Q: A glutamate projects from a helix of the target, clathrin coat assembly protein ap19 from Vairimorpha, toward a nanobody binder.

Target: MINKLLVFTENKETRIVRTYADTYTDDEIKEIILLEKDSNIIGDIIFKKFDDIYFCLVVKNENELYALGLINTLVETLNYKFPNLTDINFVYQFKEIYDIIDSMFVGGYVIQ

Starting nanobody: EVQLVESGGGLVQAGGSLRLSCVASGITLAGGRMAWYRQPPGNERDWVATIIDDKIAYADSVKGRFTVSRDNAKNTLYLQMNSLEPEDTATYYCWDNNKRIWGQGTLVTVSS

This is the structural model for those sequences.
């Protein structure tokens, strides 16, 4: 189960947030991730950096490698929709990005 | 049964210090993932600090004033609060990430 999806910039600016269950705050996640930038897994916080943008999933009872795979799938889906995906897409096309995210996750459950 | 009990709250003048304790039973704190949160009167619960293994992340509002430590022999998490401000007035909660349980809270009141 996915408790939270957070996408934020290296400058700590939130771009995308979906909270499906009570869990870490946005600021908590950002500060934890920025302490261990070279990791992809800190407890139930699973994250990966693409350029200057962090993609984060907070999970409950999920395999960490599976969660990393979900991040990769999300990024690949976004790159297909927005070739050469950059921060500009998150700022100006966030509605389309939320639509894609909501097609992948409903109530914290992954949709096949 | 896993239980967290906070203590050490009270009334203190601005500029003062308090040390909060969170005693755990039914779980070992050594290497655990724990956090301090606070709920100001009439407001939402705010993140204060998180400890994961030997790493500690702090909210910007408390950096340099608050310090988290852990005493494994006493199975106790501490929050040392210095240079207290009226804005620090809140009920402070200890939280265990693994069991996803809260303590009952301890009230801190900072008067000007």
């Amino acid at each position: 189960m996915i408790n939270k999806l957070l996408v934020f910039t290296e400058n700590k600016e939130t771009r995308i947030v979906r909270t499906y269950a009570d869990t870490y705050t946005d600021d908590e996640i950002k500060e934890i991730i920025l302490l261990e930038k070279d990791s992809n897994i800190i407890g139930d916080i699973i994250f990966k950096k693409f350029d200057d943008i962090y993609f984060c999933l907070v999970v409950k009872n999920e395999n960490e490698l599976y969660a990393l795979g979900l991040i990769n799938t999300l990024v690949e889906t976004l790159n297909y929709k927005f070739p050469n995906l950059t921060d500009i897409n998150f700022v100006y096309q966030f509605k389309e990005i939320y639509d894609i995210i909501d097609s992948m996750f409903v109530g914290g459950y992954v949709i096949q | 049964e896993v239980q967290l009990v906070e203590s050490g709250g009270g009334l203190v003048q601005a500029g003062g210090s308090l040390r909060l304790s969170c005693v755990a039973s039914g779980i070992t704190l050594a290497g655990g993932r724990m956090a301090w949160y606070r709920q100001p009167p009439g407001n939402e619960r705010d993140w204060v600090a998180t400890i994961i293994d030997d790493k500690i992340a702090y909210a910007d509002s408390v950096k340099g004033r608050f310090t988290v430590s852990r005493d494994n022999a006493k199975n106790t998490l501490y929050l040392q609060m210095n240079s207290l401000e009226p804005e620090d007035t809140a009920t402070y909660y200890c939280w265990d990430n693994n069991k996803r349980i809260w303590g009952q809270g301890t009230l801190v009141t900072v008067s000007s």

What surrounds it?

A: The target's Glu28 lies among acidic neighbours, hydrophobic Ile32, Leu35 and Ile42, and a loop carrying Asp22, Thr23 and Tyr24. Every structure and binding outcome here is computed, not measured. Numbering is sequential along each chain. Each round edits the template, the best nanobody so far.

Q: Consider threonine 50 to histidine, in CDR2. Does it raise, lower or preserve binding?

A: It lowers predicted binding sharply. Thr50 hydrogen-bonds to the target's Glu28 and rests against Ile32. The variant cannot be placed reliably, perhaps because a ring crowds this spot.

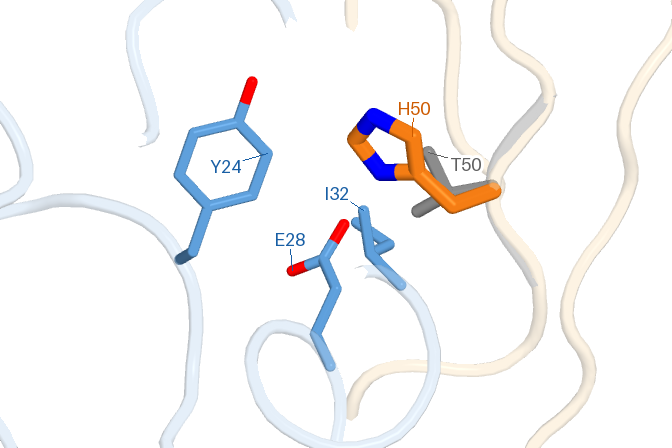
Threonine 50 to histidine, overlaid on the template's pose near Glu28 and Ile32, with the old side chain gray, the new orange and target residues blue. Dashes in these pictures mark polar contacts in a single prediction; the text goes by what most predictions agree on, which may be fewer bonds.

Q: Are alanine 35 to glycine, threonine 50 to valine and arginine 100 to lysine an upgrade?

A: No, a predicted downgrade, with no dependable pose. Valine lacks the hydroxyl that bonds to the target's Glu28, a plausible cost, though the other edits, at marginal contacts, may contribute.

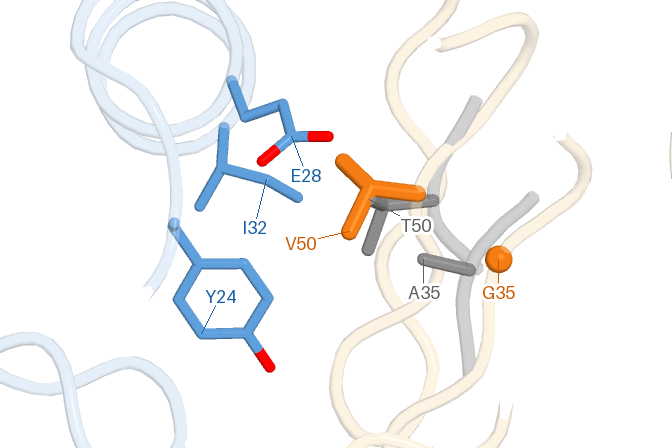
Threonine 50 to valine and alanine 35 to glycine, near the target's Tyr24, Glu28 and Ile32.

Q: Suppose CDR1 takes threonine 28 to leucine, alanine 30 to valine and methionine 34 to threonine. What happens?

A: Predicted binding decreases, and the placement becomes uncertain. None of the original residues steadily touches the target, so contacts don't explain it.

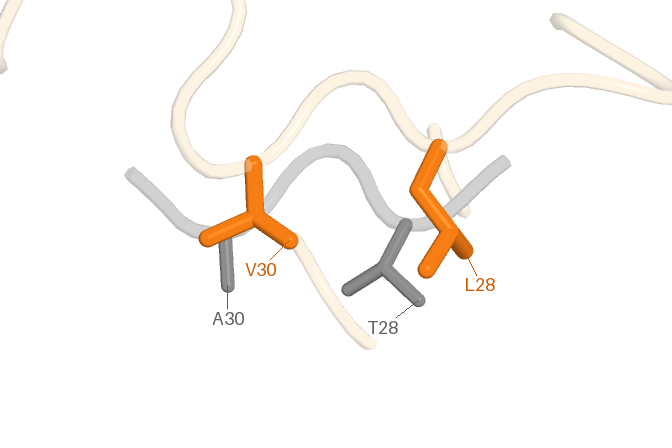
Threonine 28 to leucine and alanine 30 to valine, with no target residue close enough to draw.

Q: Would arginine 33 to tyrosine with isoleucine 56 to leucine make a stronger or weaker candidate?

A: Much weaker, by prediction, with no settled pose. Arg33 only grazes the target's Gly43 and Asp44, and Ile56 its Leu35. Losing positive charge near an acidic surface might matter, but the cause is unclear.

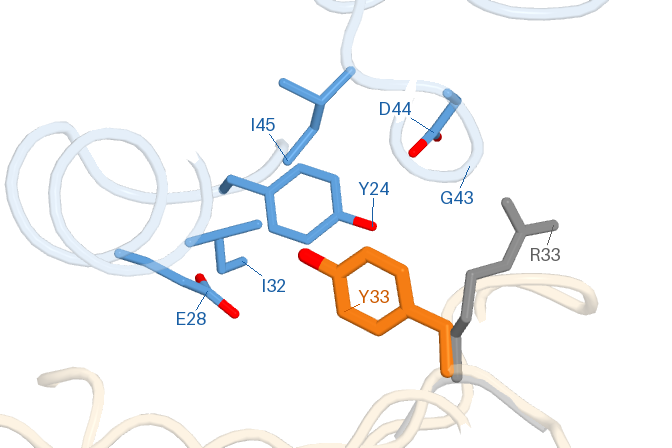
Arginine 33 to tyrosine, overlaid on the template's pose near the target's Tyr24, Gly43 and Asp44.

Q: Is it true that arginine 33 to serine, threonine 50 to alanine and isoleucine 52 to leucine leave binding unaffected?

A: No, predicted binding drops, and the pose is uncertain. Alanine cannot hydrogen-bond to the target's Glu28, and leucine reshapes a side chain lying against Ile32 and Ile42. No edit can be singled out.

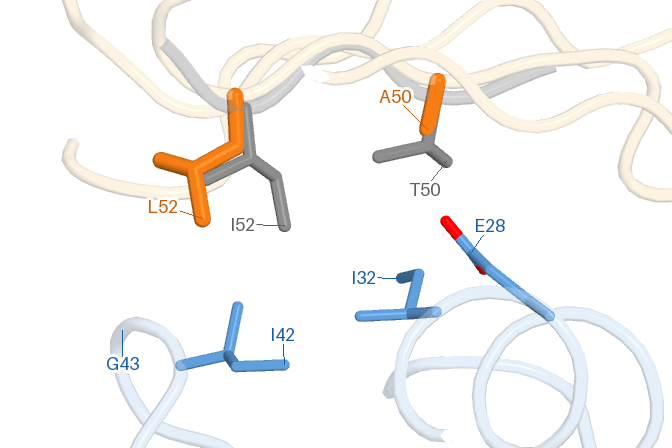
Threonine 50 to alanine and isoleucine 52 to leucine, overlaid on the template's pose near the target's Glu28, Ile32 and Ile42.

Q: Consider arginine 33 to leucine with tyrosine 58 to lysine. Which way does binding move?

A: Far down, in the prediction, with no reliable placement. Arg33's contacts are faint and Tyr58 merely brushes the target's Glu31, so they explain little.

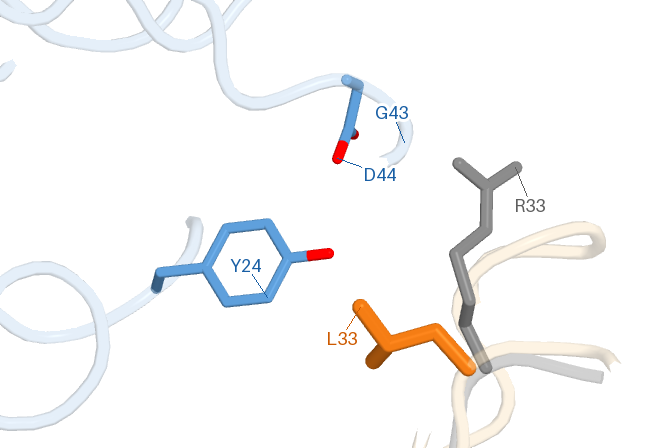
Arginine 33 to leucine, overlaid on the template's pose near the target's Tyr24, Gly43 and Asp44.

Q: Is isoleucine 52 to valine an upgrade?

A: No, a computed downgrade, and the pose is doubtful. Ile52 nestles against the target's Ile32 and Ile42. Valine, one carbon shorter, probably fills that hydrophobic patch less well.

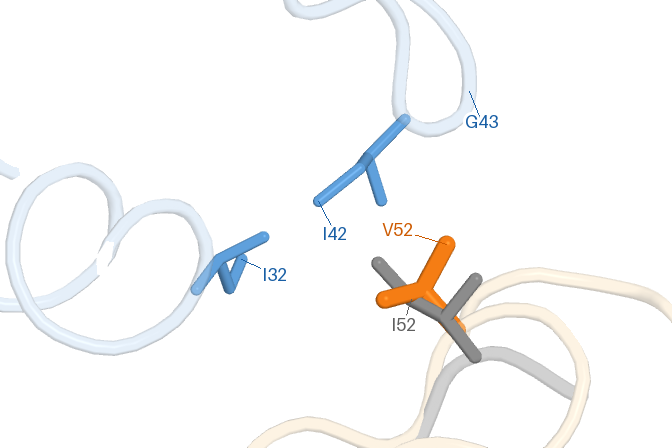
Isoleucine 52 to valine, near the target's Ile32, Ile42 and Gly43.

Q: What happens with lysine 55 to isoleucine and tryptophan 95 to arginine?

A: Predicted binding increases greatly, and this becomes the template. Lys55 leaned on the target's Glu36, while Ile55 also reaches hydrophobic Ile42. In CDR3, Trp95 had no steady partner, whereas Arg95 forms a salt bridge with the target's Asp22. The binder's Asn97 also shifts its hydrogen bond from Tyr24 to Glu28. Both edits look helpful, but their shares are unknown.

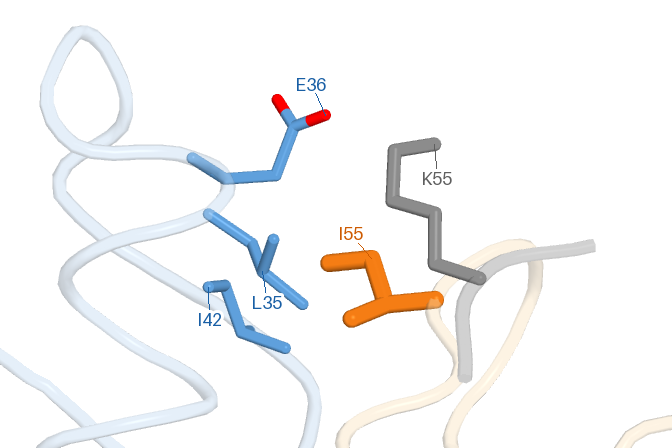
Lysine 55 to isoleucine, near the target's Leu35, Glu36 and Ile42.

Q: Would threonine 28 to leucine, isoleucine 55 to lysine and asparagine 98 to tyrosine be stronger or weaker?

A: Weaker, the prediction suggests. Lys55 forms a salt bridge with the target's Glu36 but gives up Ile42, hinting that hydrophobic contact is worth more here. The binder's Leu28 and Tyr98 make little or no contact, but could contribute.

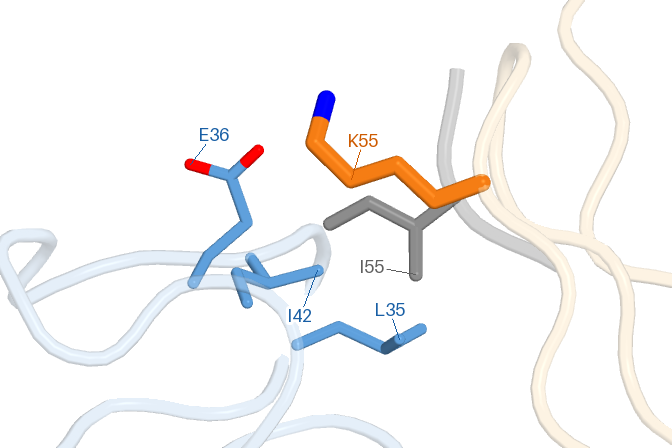
Isoleucine 55 to lysine, near the target's Leu35, Glu36 and Ile42.

Q: Is binding unaffected by alanine 57 to glutamine with arginine 100 to lysine?

A: No, predicted binding drops steeply, leaving no trustworthy pose. Ala57 sits against the target's Glu31 and Ile32, where glutamine may not fit. Arg100 now hydrogen-bonds to the target's Asn3 and the Asp22 backbone, which lysine may not reproduce.

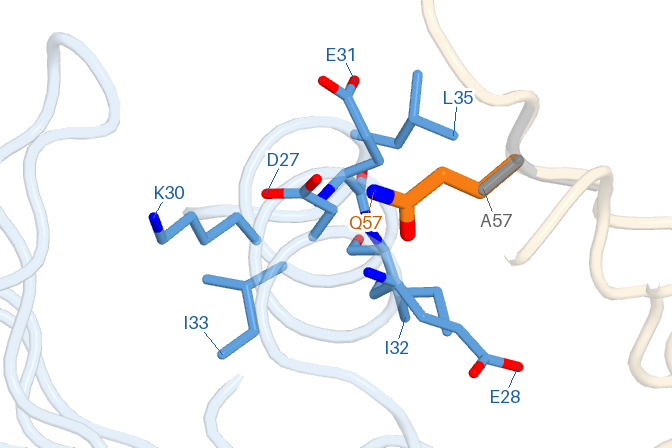
Alanine 57 to glutamine, overlaid on the template's pose near the target's Glu31, Ile32 and Leu35.

Q: Consider arginine 100 to tyrosine alone. Does it raise, lower or preserve binding?

A: It raises predicted binding and is carried forward. Arginine made hydrogen bonds but sat near the target's like-charged Lys60. Tyrosine lies against Thr23 and hydrogen-bonds to it and Asp44. The gain probably reflects those contacts and relief from repulsion.

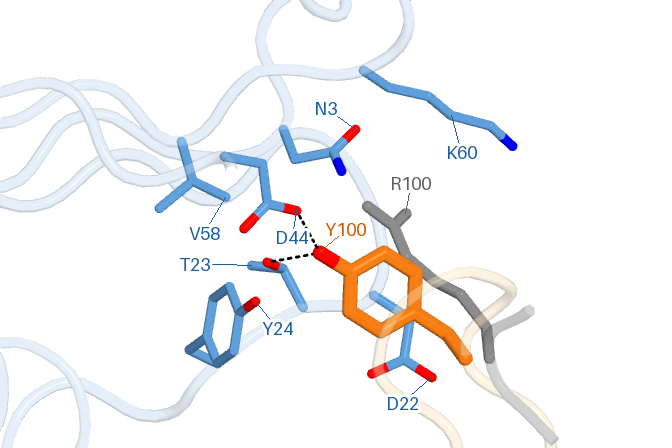
Arginine 100 to tyrosine, near the target's Asp22, Thr23, Asp44 and Lys60.

Q: Are threonine 28 to leucine, arginine 95 to tryptophan and tyrosine 100 to arginine an upgrade?

A: No, a large predicted downgrade, with no secure placement. Out go Arg95's salt bridge to the target's Asp22, its hydrogen bond to the Thr23 backbone, and Tyr100's contacts. Losing both loop anchors is the likely cause.

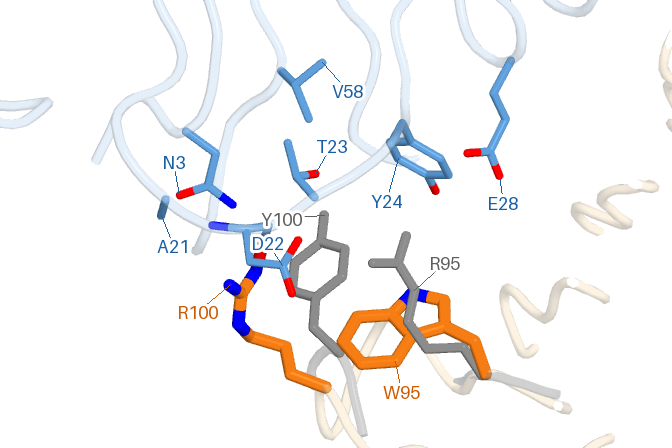
Tyrosine 100 to arginine and arginine 95 to tryptophan, near the target's Asp22, Thr23 and Tyr24.

Q: Suppose we introduce arginine 33 to serine, methionine 34 to threonine and tyrosine 58 to arginine. What happens?

A: Predicted binding increases, and all three join the template. Arg33 had formed a salt bridge with the target's Asp44; Ser33 instead hydrogen-bonds to Tyr24, so positive charge there seems dispensable. Thr34 has no steady contact, and Arg58 only skims the target's Glu31. Credit cannot be divided, and Ser33 and Thr34 each appeared earlier in losing combinations.

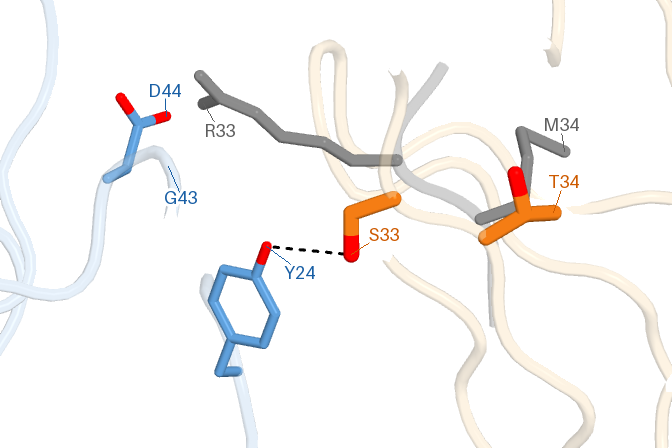
Arginine 33 to serine and methionine 34 to threonine, near the target's Tyr24, Gly43 and Asp44.

Q: Would isoleucine 55 to serine, asparagine 97 to glutamine and tyrosine 100 to phenylalanine be stronger or weaker?

A: Much weaker, as modelled. Ser55 hydrogen-bonds to the target's Glu36 but abandons Leu35 and Ile42, both now touched by Ile55. Phe100 still meets Thr23 but has no hydroxyl to bond with it. Gln97 keeps asparagine's partners, so the other edits are likelier causes.

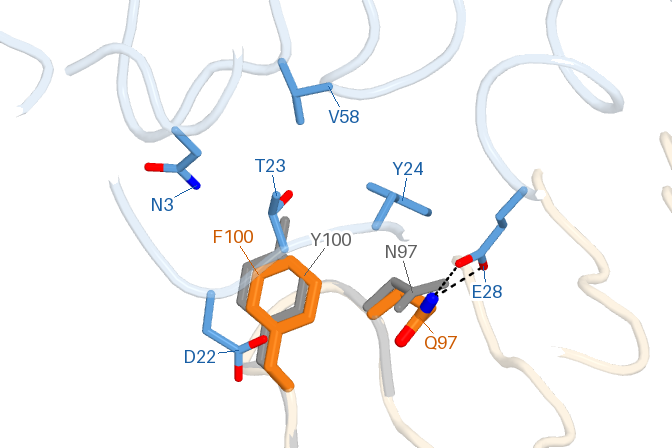
Tyrosine 100 to phenylalanine and asparagine 97 to glutamine, near the target's Thr23, Tyr24 and Glu28.

Q: Is it true that isoleucine 52 to leucine, isoleucine 55 to tyrosine and isoleucine 56 to valine leave binding unaffected?

A: No, predicted binding falls a long way. Leu52 and Val56 keep their predecessors' contacts, but Tyr55 touches only the target's Glu36, missing Leu35 and Ile42. That points to position 55 without isolating it.

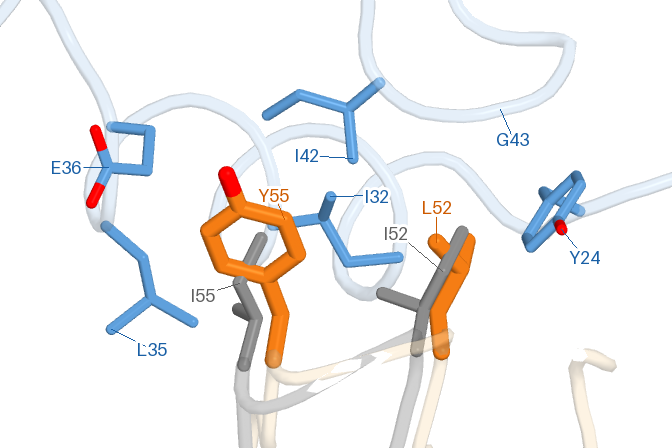
Isoleucine 55 to tyrosine and isoleucine 52 to leucine, near the target's Leu35, Glu36 and Ile42.

Q: Consider isoleucine 52 to phenylalanine. What does it do to binding?

A: It lowers predicted binding. Phe52 keeps the target's Ile42 and adds Gly43, but the binder's Ile55 loses Ile42. The larger ring may displace its neighbour.

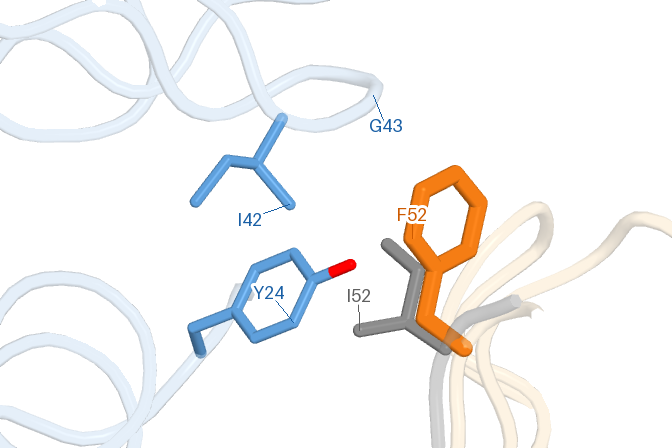
Isoleucine 52 to phenylalanine, near the target's Tyr24, Ile42 and Gly43.

Q: Which design comes out best?

A: The template carrying Ser33, Thr34, Ile55, Arg58, Arg95 and Tyr100. It has a confidently modelled interface and far better predicted binding than the start.

Final nanobody: EVQLVESGGGLVQAGGSLRLSCVASGITLAGGSTAWYRQPPGNERDWVATIIDDIIARADSVKGRFTVSRDNAKNTLYLQMNSLEPEDTATYYCRDNNKYIWGQGTLVTVSS

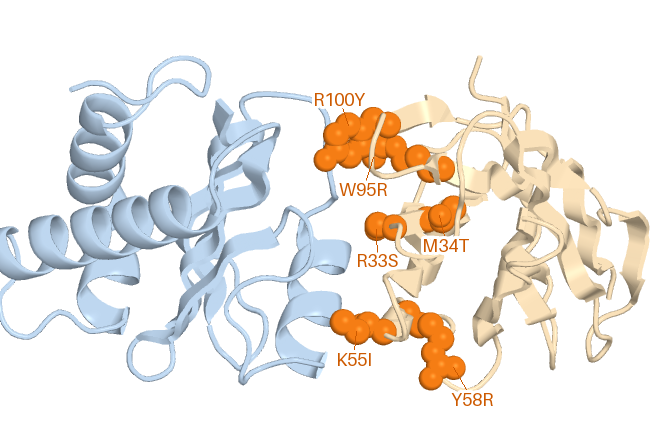
The whole final complex, with the target pale blue, the binder pale orange and side chains that differ from the start as orange spheres.

Q: What does this target want from a binder?

A: The predictions favor hydrogen-bond donors around the target's Glu28, supplied by the binder's Tyr37, Thr50 and Asn97. Along that helix, the unedited framework residue Trp47 gives broad contact and Lys63 pairs with Glu31. The hydrophobic patch favors isoleucines at binder positions 52 and 55, with small Ala57 against the target's Ile32. The target's loop favors positive Arg95 for Asp22, a hydroxyl-bearing ring at 100 for Thr23, and perhaps small, polar Ser33 for Tyr24.

They disfavor histidine at binder position 50, a smaller or bulkier residue at 52, and arginine at 100 beside the target's Lys60. Less certainly, since these edits came in combination, they argue against removing the hydroxyl at 50, enlarging 57, or trading hydrophobic contact at 55 for a polar bond to the target's Glu36.